Side-chain replacements in a minibinder against Gll2422

The site on the Gll2422 protein of Gloeobacterales poses a mixed chemical problem. Its helices expose aromatic and aliphatic side chains next to acidic and amide groups, so a binder must cover nonpolar surface without leaving buried polar atoms unpaired. The starting design is a 63-residue minibinder with an N-terminal loop and two helices.

Target sequence, possibly one domain of the protein: MGGRLMEQAELASAYEQFFAKECLAMDHDQFVKKVRVEAGLDSQVQALSAIQAVLEILREHMAGREPHHLAAQLPQGIAAFLSPLENADARGERFALDEFYERIAQKAGIDVAEAERRARAVVEVLTEAVSEGEMRDVRGHFPKEYQQLFGVSVP

Starting binder: NPPPNLANMSEEEIEELYRRQRKRELEGKISYLKKFLEKLEDPELRSSARRPLARFERKLAAV

Modelled complex:
Amino acid sequence: MGGRLMEQAELASAYEQFFAKECLAMDHDQFVKKVRVEAGLDSQVQALSAIQAVLEILREHMAGREPHHLAAQLPQGIAAFLSPLENADARGERFALDEFYERIAQKAGIDVAEAERRARAVVEVLTEAVSEGEMRDVRGHFPKEYQQLFGVSVP
Amino acid sequence: NPPPNLANMSEEEIEELYRRQRKRELEGKISYLKKFLEKLEDPELRSSARRPLARFERKLAAV
Repeated sequence: MGGRLMEQAELASAYEQFFAKECLAMDHDQFVKKVRVEAGLDSQVQALSAIQAVLEILREHMAGREPHHLAAQLPQGIAAFLSPLENADARGERFALDEFYERIAQKAGIDVAEAERRARAVVEVLTEAVSEGEMRDVRGHFPKEYQQLFGVSVP
Repeated sequence: NPPPNLANMSEEEIEELYRRQRKRELEGKISYLKKFLEKLEDPELRSSARRPLARFERKLAAV
């Protein structure tokens, strides 16, 4: 009696965690499709390239374990763009919003206006995909001028 | 393993890379969900698994 009830309770808890993470959360296909539509891109490949460029530059600005925490709430194929290389410095670089867009533009081989459109699209989908608390933590790594990108109301 | 450098890959290579990754992810989700269904006794939890399972199987067939 007690062993079977405890086993079922442990199994139910594990199932509910799996269900929340894998059945309710935004998956890889949804993330890519939403970015493609939001940024007005023609293909899944263009959307993946936009996601990579934006997330990798976002990663450069974040410090400590924040990229790891953010990645934990994303589908595996998307999360990979936030993973540091084994020897990567996790301190984060500081750069202005204009340079943020310029780095994306250079990485993706596009103009700055297009880089801004893609960045806004990816961040919008990212905000939808992860918890409000996690996005608040992410935004804390960026100076106030980045509010234009994150869509935060300014007092 | 480091993430692939998409900038140096053809569109066809990128599509195949992510098709394979998506296939593996769906196969894993389906397998794990079926294992829960083999062991879970709670009828509400068992019922809640049926729609996600069907959705994952449809997506896998479309990969």

All structures and changes in binding described here are computed, and none has been checked by measurement.

In the starting model, binder L33, F36, L40, L45 and A49 gather around target Y15, while binder L6, I14 and Y18 cover a separate patch formed by target V45 and L48. Binder R22, K29 and K59 form salt bridges with target D29, E22 and D27, respectively. Each candidate carries one replacement in the binder and is compared with the incumbent, the best design up to that point.

1. With A to T at position 49, in the second helix, predicted affinity decreases. Alanine lies against target Y15 and hydrogen-bonds to it through its backbone. Threonine keeps the contact but loses the bond. Binder L40 also leaves Y15, binder F36 leaves target F18, and binder S48 now bonds to Y15 through its backbone instead of its side chain. The branched threonine probably crowds the tyrosine and disturbs its neighbors. The starting design remains the incumbent.

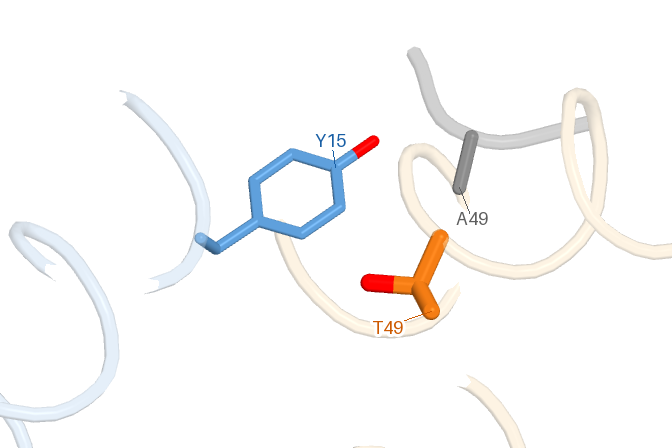
A to T at position 49 beside target Y15, with the old side chain in gray, the new one in orange and the target in blue. The close-ups each come from a single predicted structure, whose polar contacts are dashed; only those that persist from model to model count as bonds in the text.

2. The replacement I to V at position 14, in the first helix, is predicted to be advantageous. Both residues rest against target V45, so valine supplies the same nonpolar contact with one carbon fewer. Elsewhere, binder L6, K29 and R55 lose interactions with target Q52, E22 and C23, respectively. The smaller side chain may fit more comfortably, but the contacts do not explain the gain. This candidate becomes the incumbent.

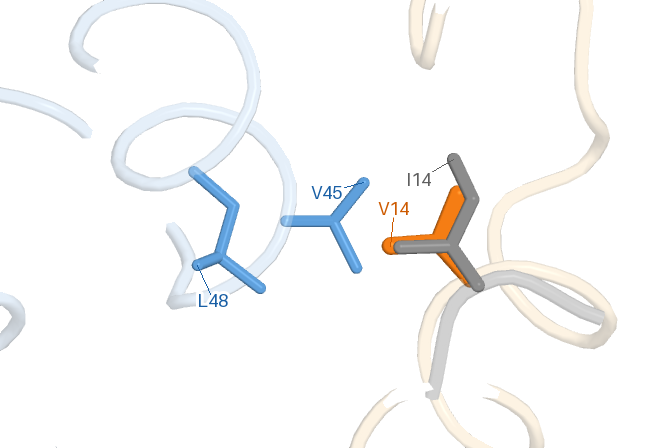
I to V at position 14, with target V45 and L48.

3. P to K at position 3, in the N-terminal loop, is predicted to be neutral. Proline sits against target A80 and F81, whereas lysine forms a salt bridge with target E56 and a hydrogen bond to the backbone of target S83. The new polar interactions appear only to compensate for the lost nonpolar ones, and proline is retained.

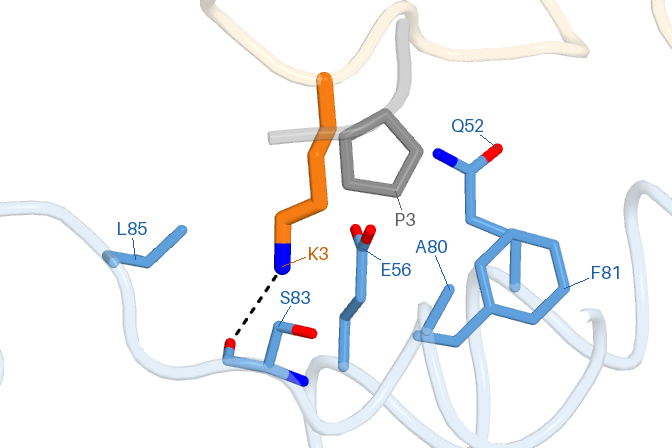
P to K at position 3, with target E56, A80, F81 and S83.

4. Predicted affinity is about the same after E to V at position 25, in the first helix. Glutamate contacts target Q76 and hydrogen-bonds to the backbone of target G77, while valine merely grazes Q76. Binder K29 and R55 regain their interactions with target E22 and C23. Either these offset the loss or the glutamate contributes little. The incumbent stands.

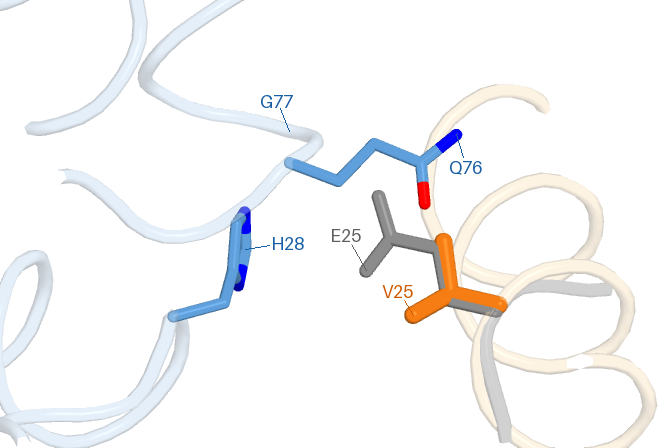
E to V at position 25, with target H28, Q76 and G77.

5. P to A at position 2 leaves the modelled interaction essentially unchanged. The proline, near the start of the loop, has no persistent partner on the target, and alanine only brushes target L85. The position seems too peripheral for this change to matter, and it is not adopted.

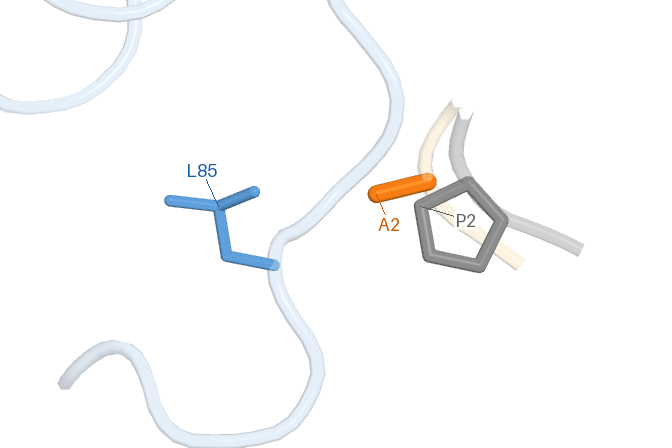
P to A at position 2, with target L85.

6. N to D at position 5, in the same loop, is predicted to be tolerated, with no gain. Asparagine hydrogen-bonds to the backbone of target K107. Aspartate, similar in shape but lacking the amide donor, loses that bond and stays in light contact with target Q52 and K107. The K29 and R55 interactions seen in candidate 4 return here too. The bond itself thus appears dispensable in this setting, though the incumbent keeps asparagine.

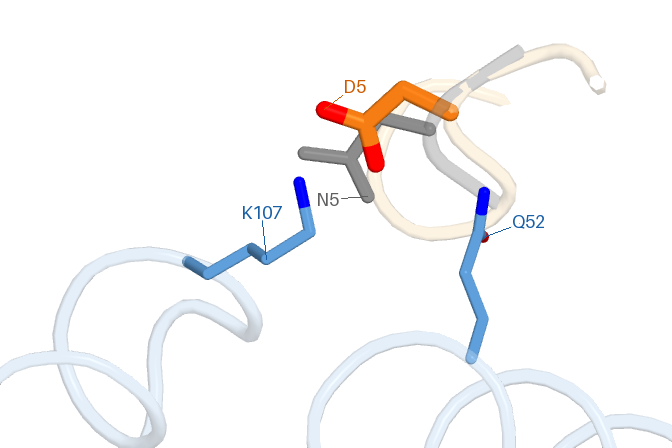
N to D at position 5, with target Q52 and K107.

7. With F to Y at position 36, in the first helix, the modelled interaction gets much weaker. Phenylalanine nestles among target A14, Y15 and F18. Tyrosine keeps A14 and Y15 but exchanges F18 for target L11, and binder P52 and F56 both lose target C23. The added hydroxyl probably fits poorly in this nonpolar environment, displacing the ring and unsettling the second helix. Phenylalanine is retained.

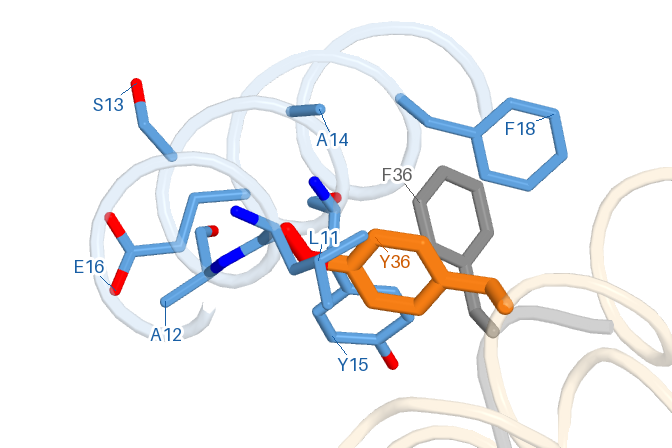
F to Y at position 36, with target L11, A14, Y15 and F18.

8. The candidate with Y to T at position 32, one helical turn from F36, is expected to be a stronger binder. Threonine contacts target F18 as tyrosine does, so this contact needs no aromatic ring. The backbone of binder L45 gains a hydrogen bond to target Y15, while binder L33 loses contact with that residue. The K29 and R55 interactions also return, but their presence in neutral candidates makes them an unlikely sole cause. Removing bulk may let the helices settle better around Y15 and F18. The new incumbent carries both V14 and T32.

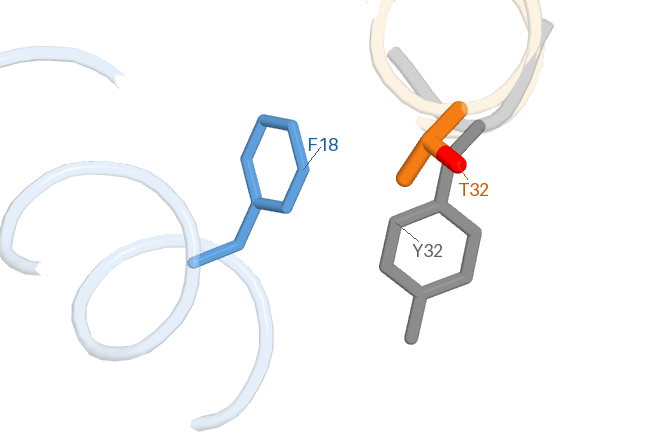
Y to T at position 32, with target F18.

9. N to T at position 5 is predicted to be severely damaging. The bond to the target K107 backbone disappears, and threonine finds no lasting partner. Its neighbors also let go: binder L6 loses target S49 and its backbone bond to target Q52, and binder A7 loses target A108. New contacts from binder Y18 to target H28, D29 and Q44 do not make up for this. Since aspartate is tolerated without the K107 bond, albeit in an earlier incumbent, the likelier cause is that the branched threonine alters the shape of the loop. Asparagine stays.

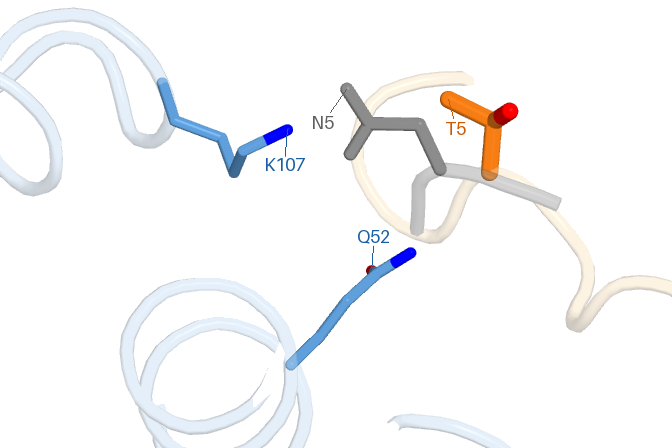
N to T at position 5, with target Q52 and K107.

10. K to V at position 39, at the end of the first helix, has no appreciable effect on predicted affinity. Both residues contact target L11 and hydrogen-bond through their backbone to target Q8. Neither interaction requires a positive charge, which may be why valine serves equally well. The incumbent is unchanged.

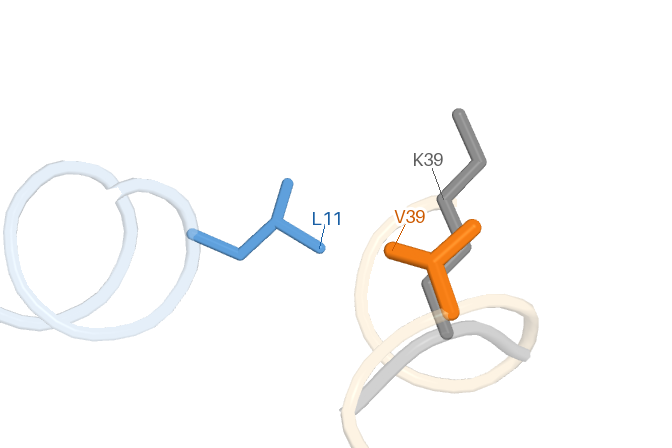
K to V at position 39, with target L11.

11. For E to A at position 38, also in the first helix, the predicted effect is neutral. Neither residue engages the target consistently, so removing the carboxylate takes nothing from the interface. Glutamate is kept.

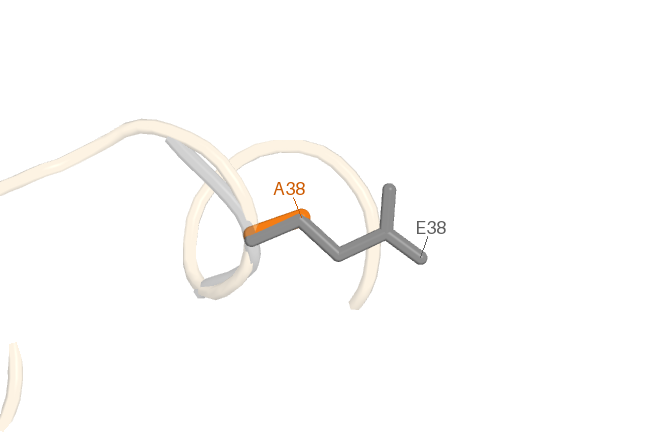
E to A at position 38, with no target residue near enough to be drawn.

12. K to R at position 39 yields a candidate expected to bind about as well as the incumbent. Arginine preserves the interactions with target Q8 and L11 and adds a salt bridge to target E7. Ion pairs exposed to water often yield little net energy, which may apply here. Lysine remains, although all three residues tried at this position appear interchangeable.

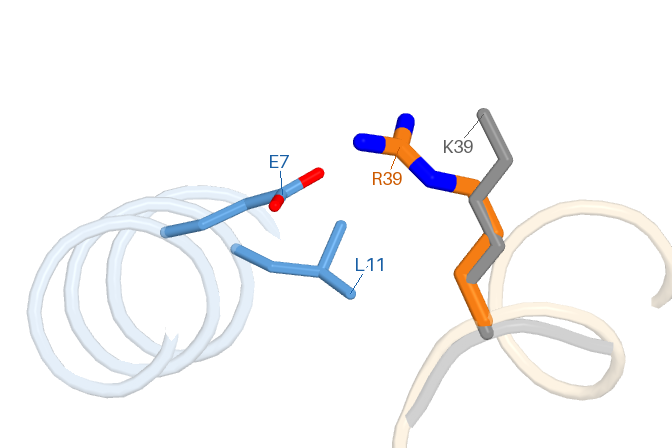
K to R at position 39, with target E7 and L11.

13. D to R at position 42, in the loop between the helices, is predicted to be neither beneficial nor deleterious. Aspartate skims target Q8, and arginine skims target Q8 and A12. Such marginal contact probably leaves the interface insensitive even to charge reversal. The replacement is not carried forward.

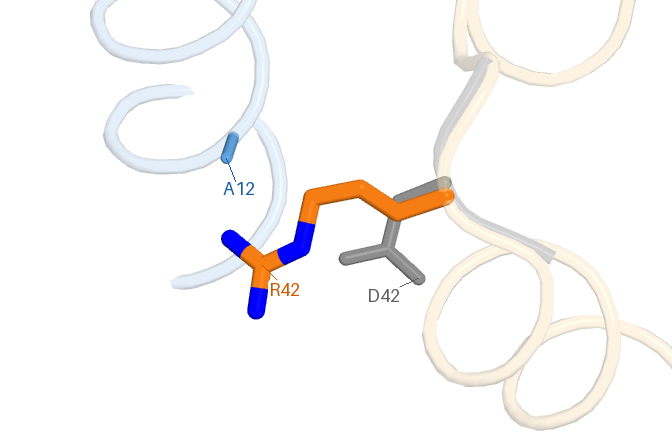
D to R at position 42, with target A12.

14. After N to P at position 5, predicted affinity decreases. Proline loses the bond to target K107 and makes no stable contact of its own. As with threonine, binder L6 leaves target S49 and binder A7 leaves target A108, although L6 keeps its bond to target Q52, which may explain the smaller penalty. Taken together, the variants suggest that this loop needs the shape or backbone geometry that asparagine and aspartate share. The incumbent stands.

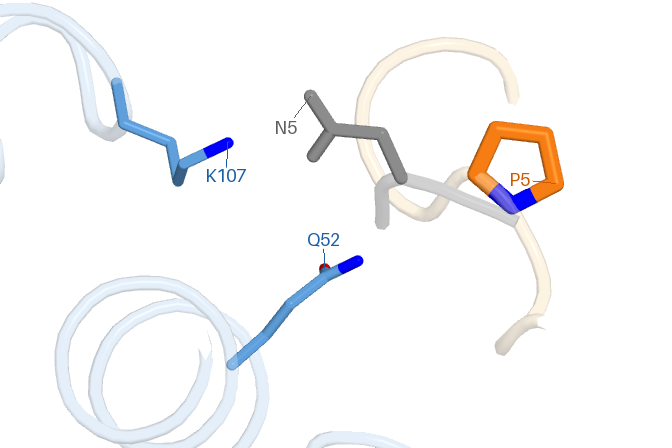
N to P at position 5, with target Q52 and K107.

15. P to W at position 52, in the second helix, is predicted to be deleterious. Proline fits against target F19 and C23, and tryptophan keeps these while also reaching target E22. However, binder F56 moves from C23 to target F18, and binder L45 and R55 lose their hydrogen bonds to target Y15 and C23, respectively. The large indole probably pushes the helix out of position. Proline is retained.

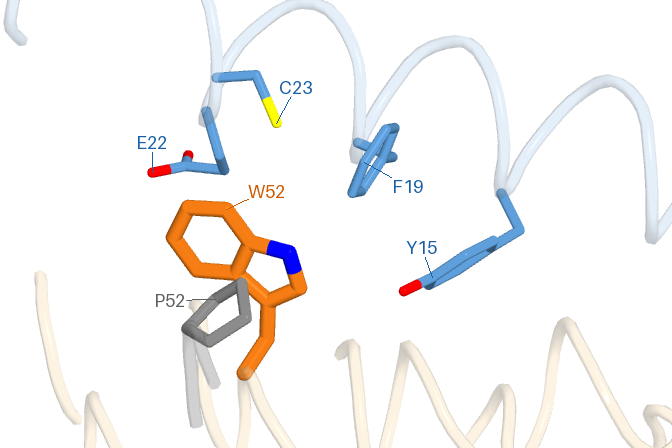
P to W at position 52, with target Y15, F19, E22 and C23.

16. The modelled interaction holds steady with E to Y at position 41, in the loop between the helices. Both residues contact target Q8 and bond to it through their backbone, and tyrosine also lies against target R4. The backbone bond, available to either residue, probably matters more than the side chain. The replacement is not adopted.

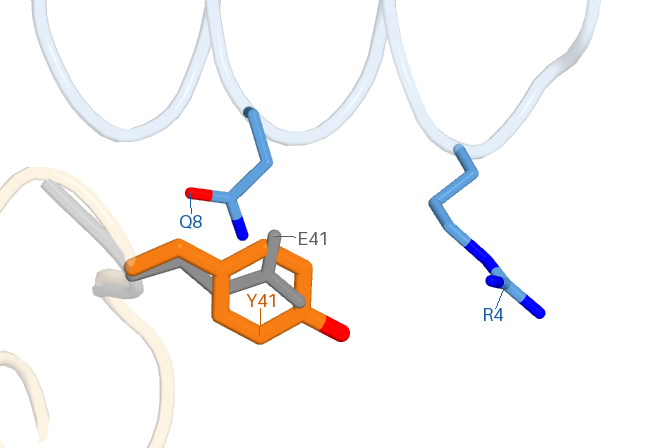
E to Y at position 41, with target R4 and Q8.

The best design overall is candidate 8, which combines I to V at position 14 with Y to T at position 32. Its interface is modelled with confidence, and its predicted affinity is much higher than that of the starting design.

Final binder: NPPPNLANMSEEEVEELYRRQRKRELEGKISTLKKFLEKLEDPELRSSARRPLARFERKLAAV

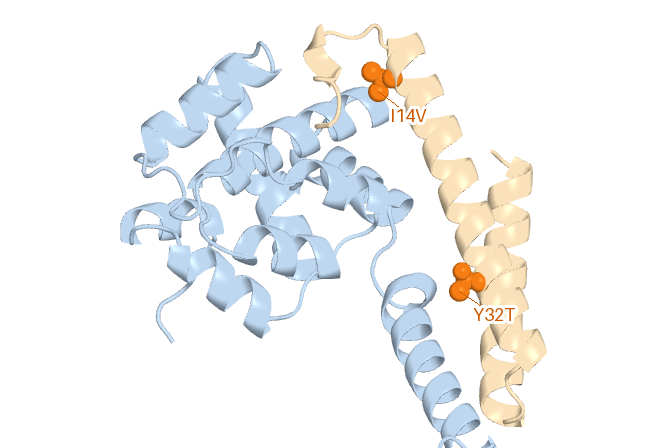
The final complex, with the target in pale blue, the binder in pale orange and the side chains that differ from the start as orange spheres.

For this target, the predictions favor a close fit over added bulk. Around target Y15, F18, F19 and C23, they favor phenylalanine at binder position 36, alanine at 49, compact proline at 52 and threonine at 32. Against target V45, valine at 14 is preferred to isoleucine. Asparagine at 5, or possibly aspartate, appears to hold the N-terminal loop against the target. Binder L6, Y18, L33, L40, L45 and F56 supply further nonpolar contact, and R22, K29 and K59 pair with target acids, but these positions remain untested.

The replacements tried at binder positions 2, 3, 25, 38, 39, 41 and 42 are predicted to be neutral, even where they add a salt bridge. The changes the predictions argue against are a ring hydroxyl at 36, a larger branched side chain at 49, a bulky aromatic at 52, and threonine or proline at 5.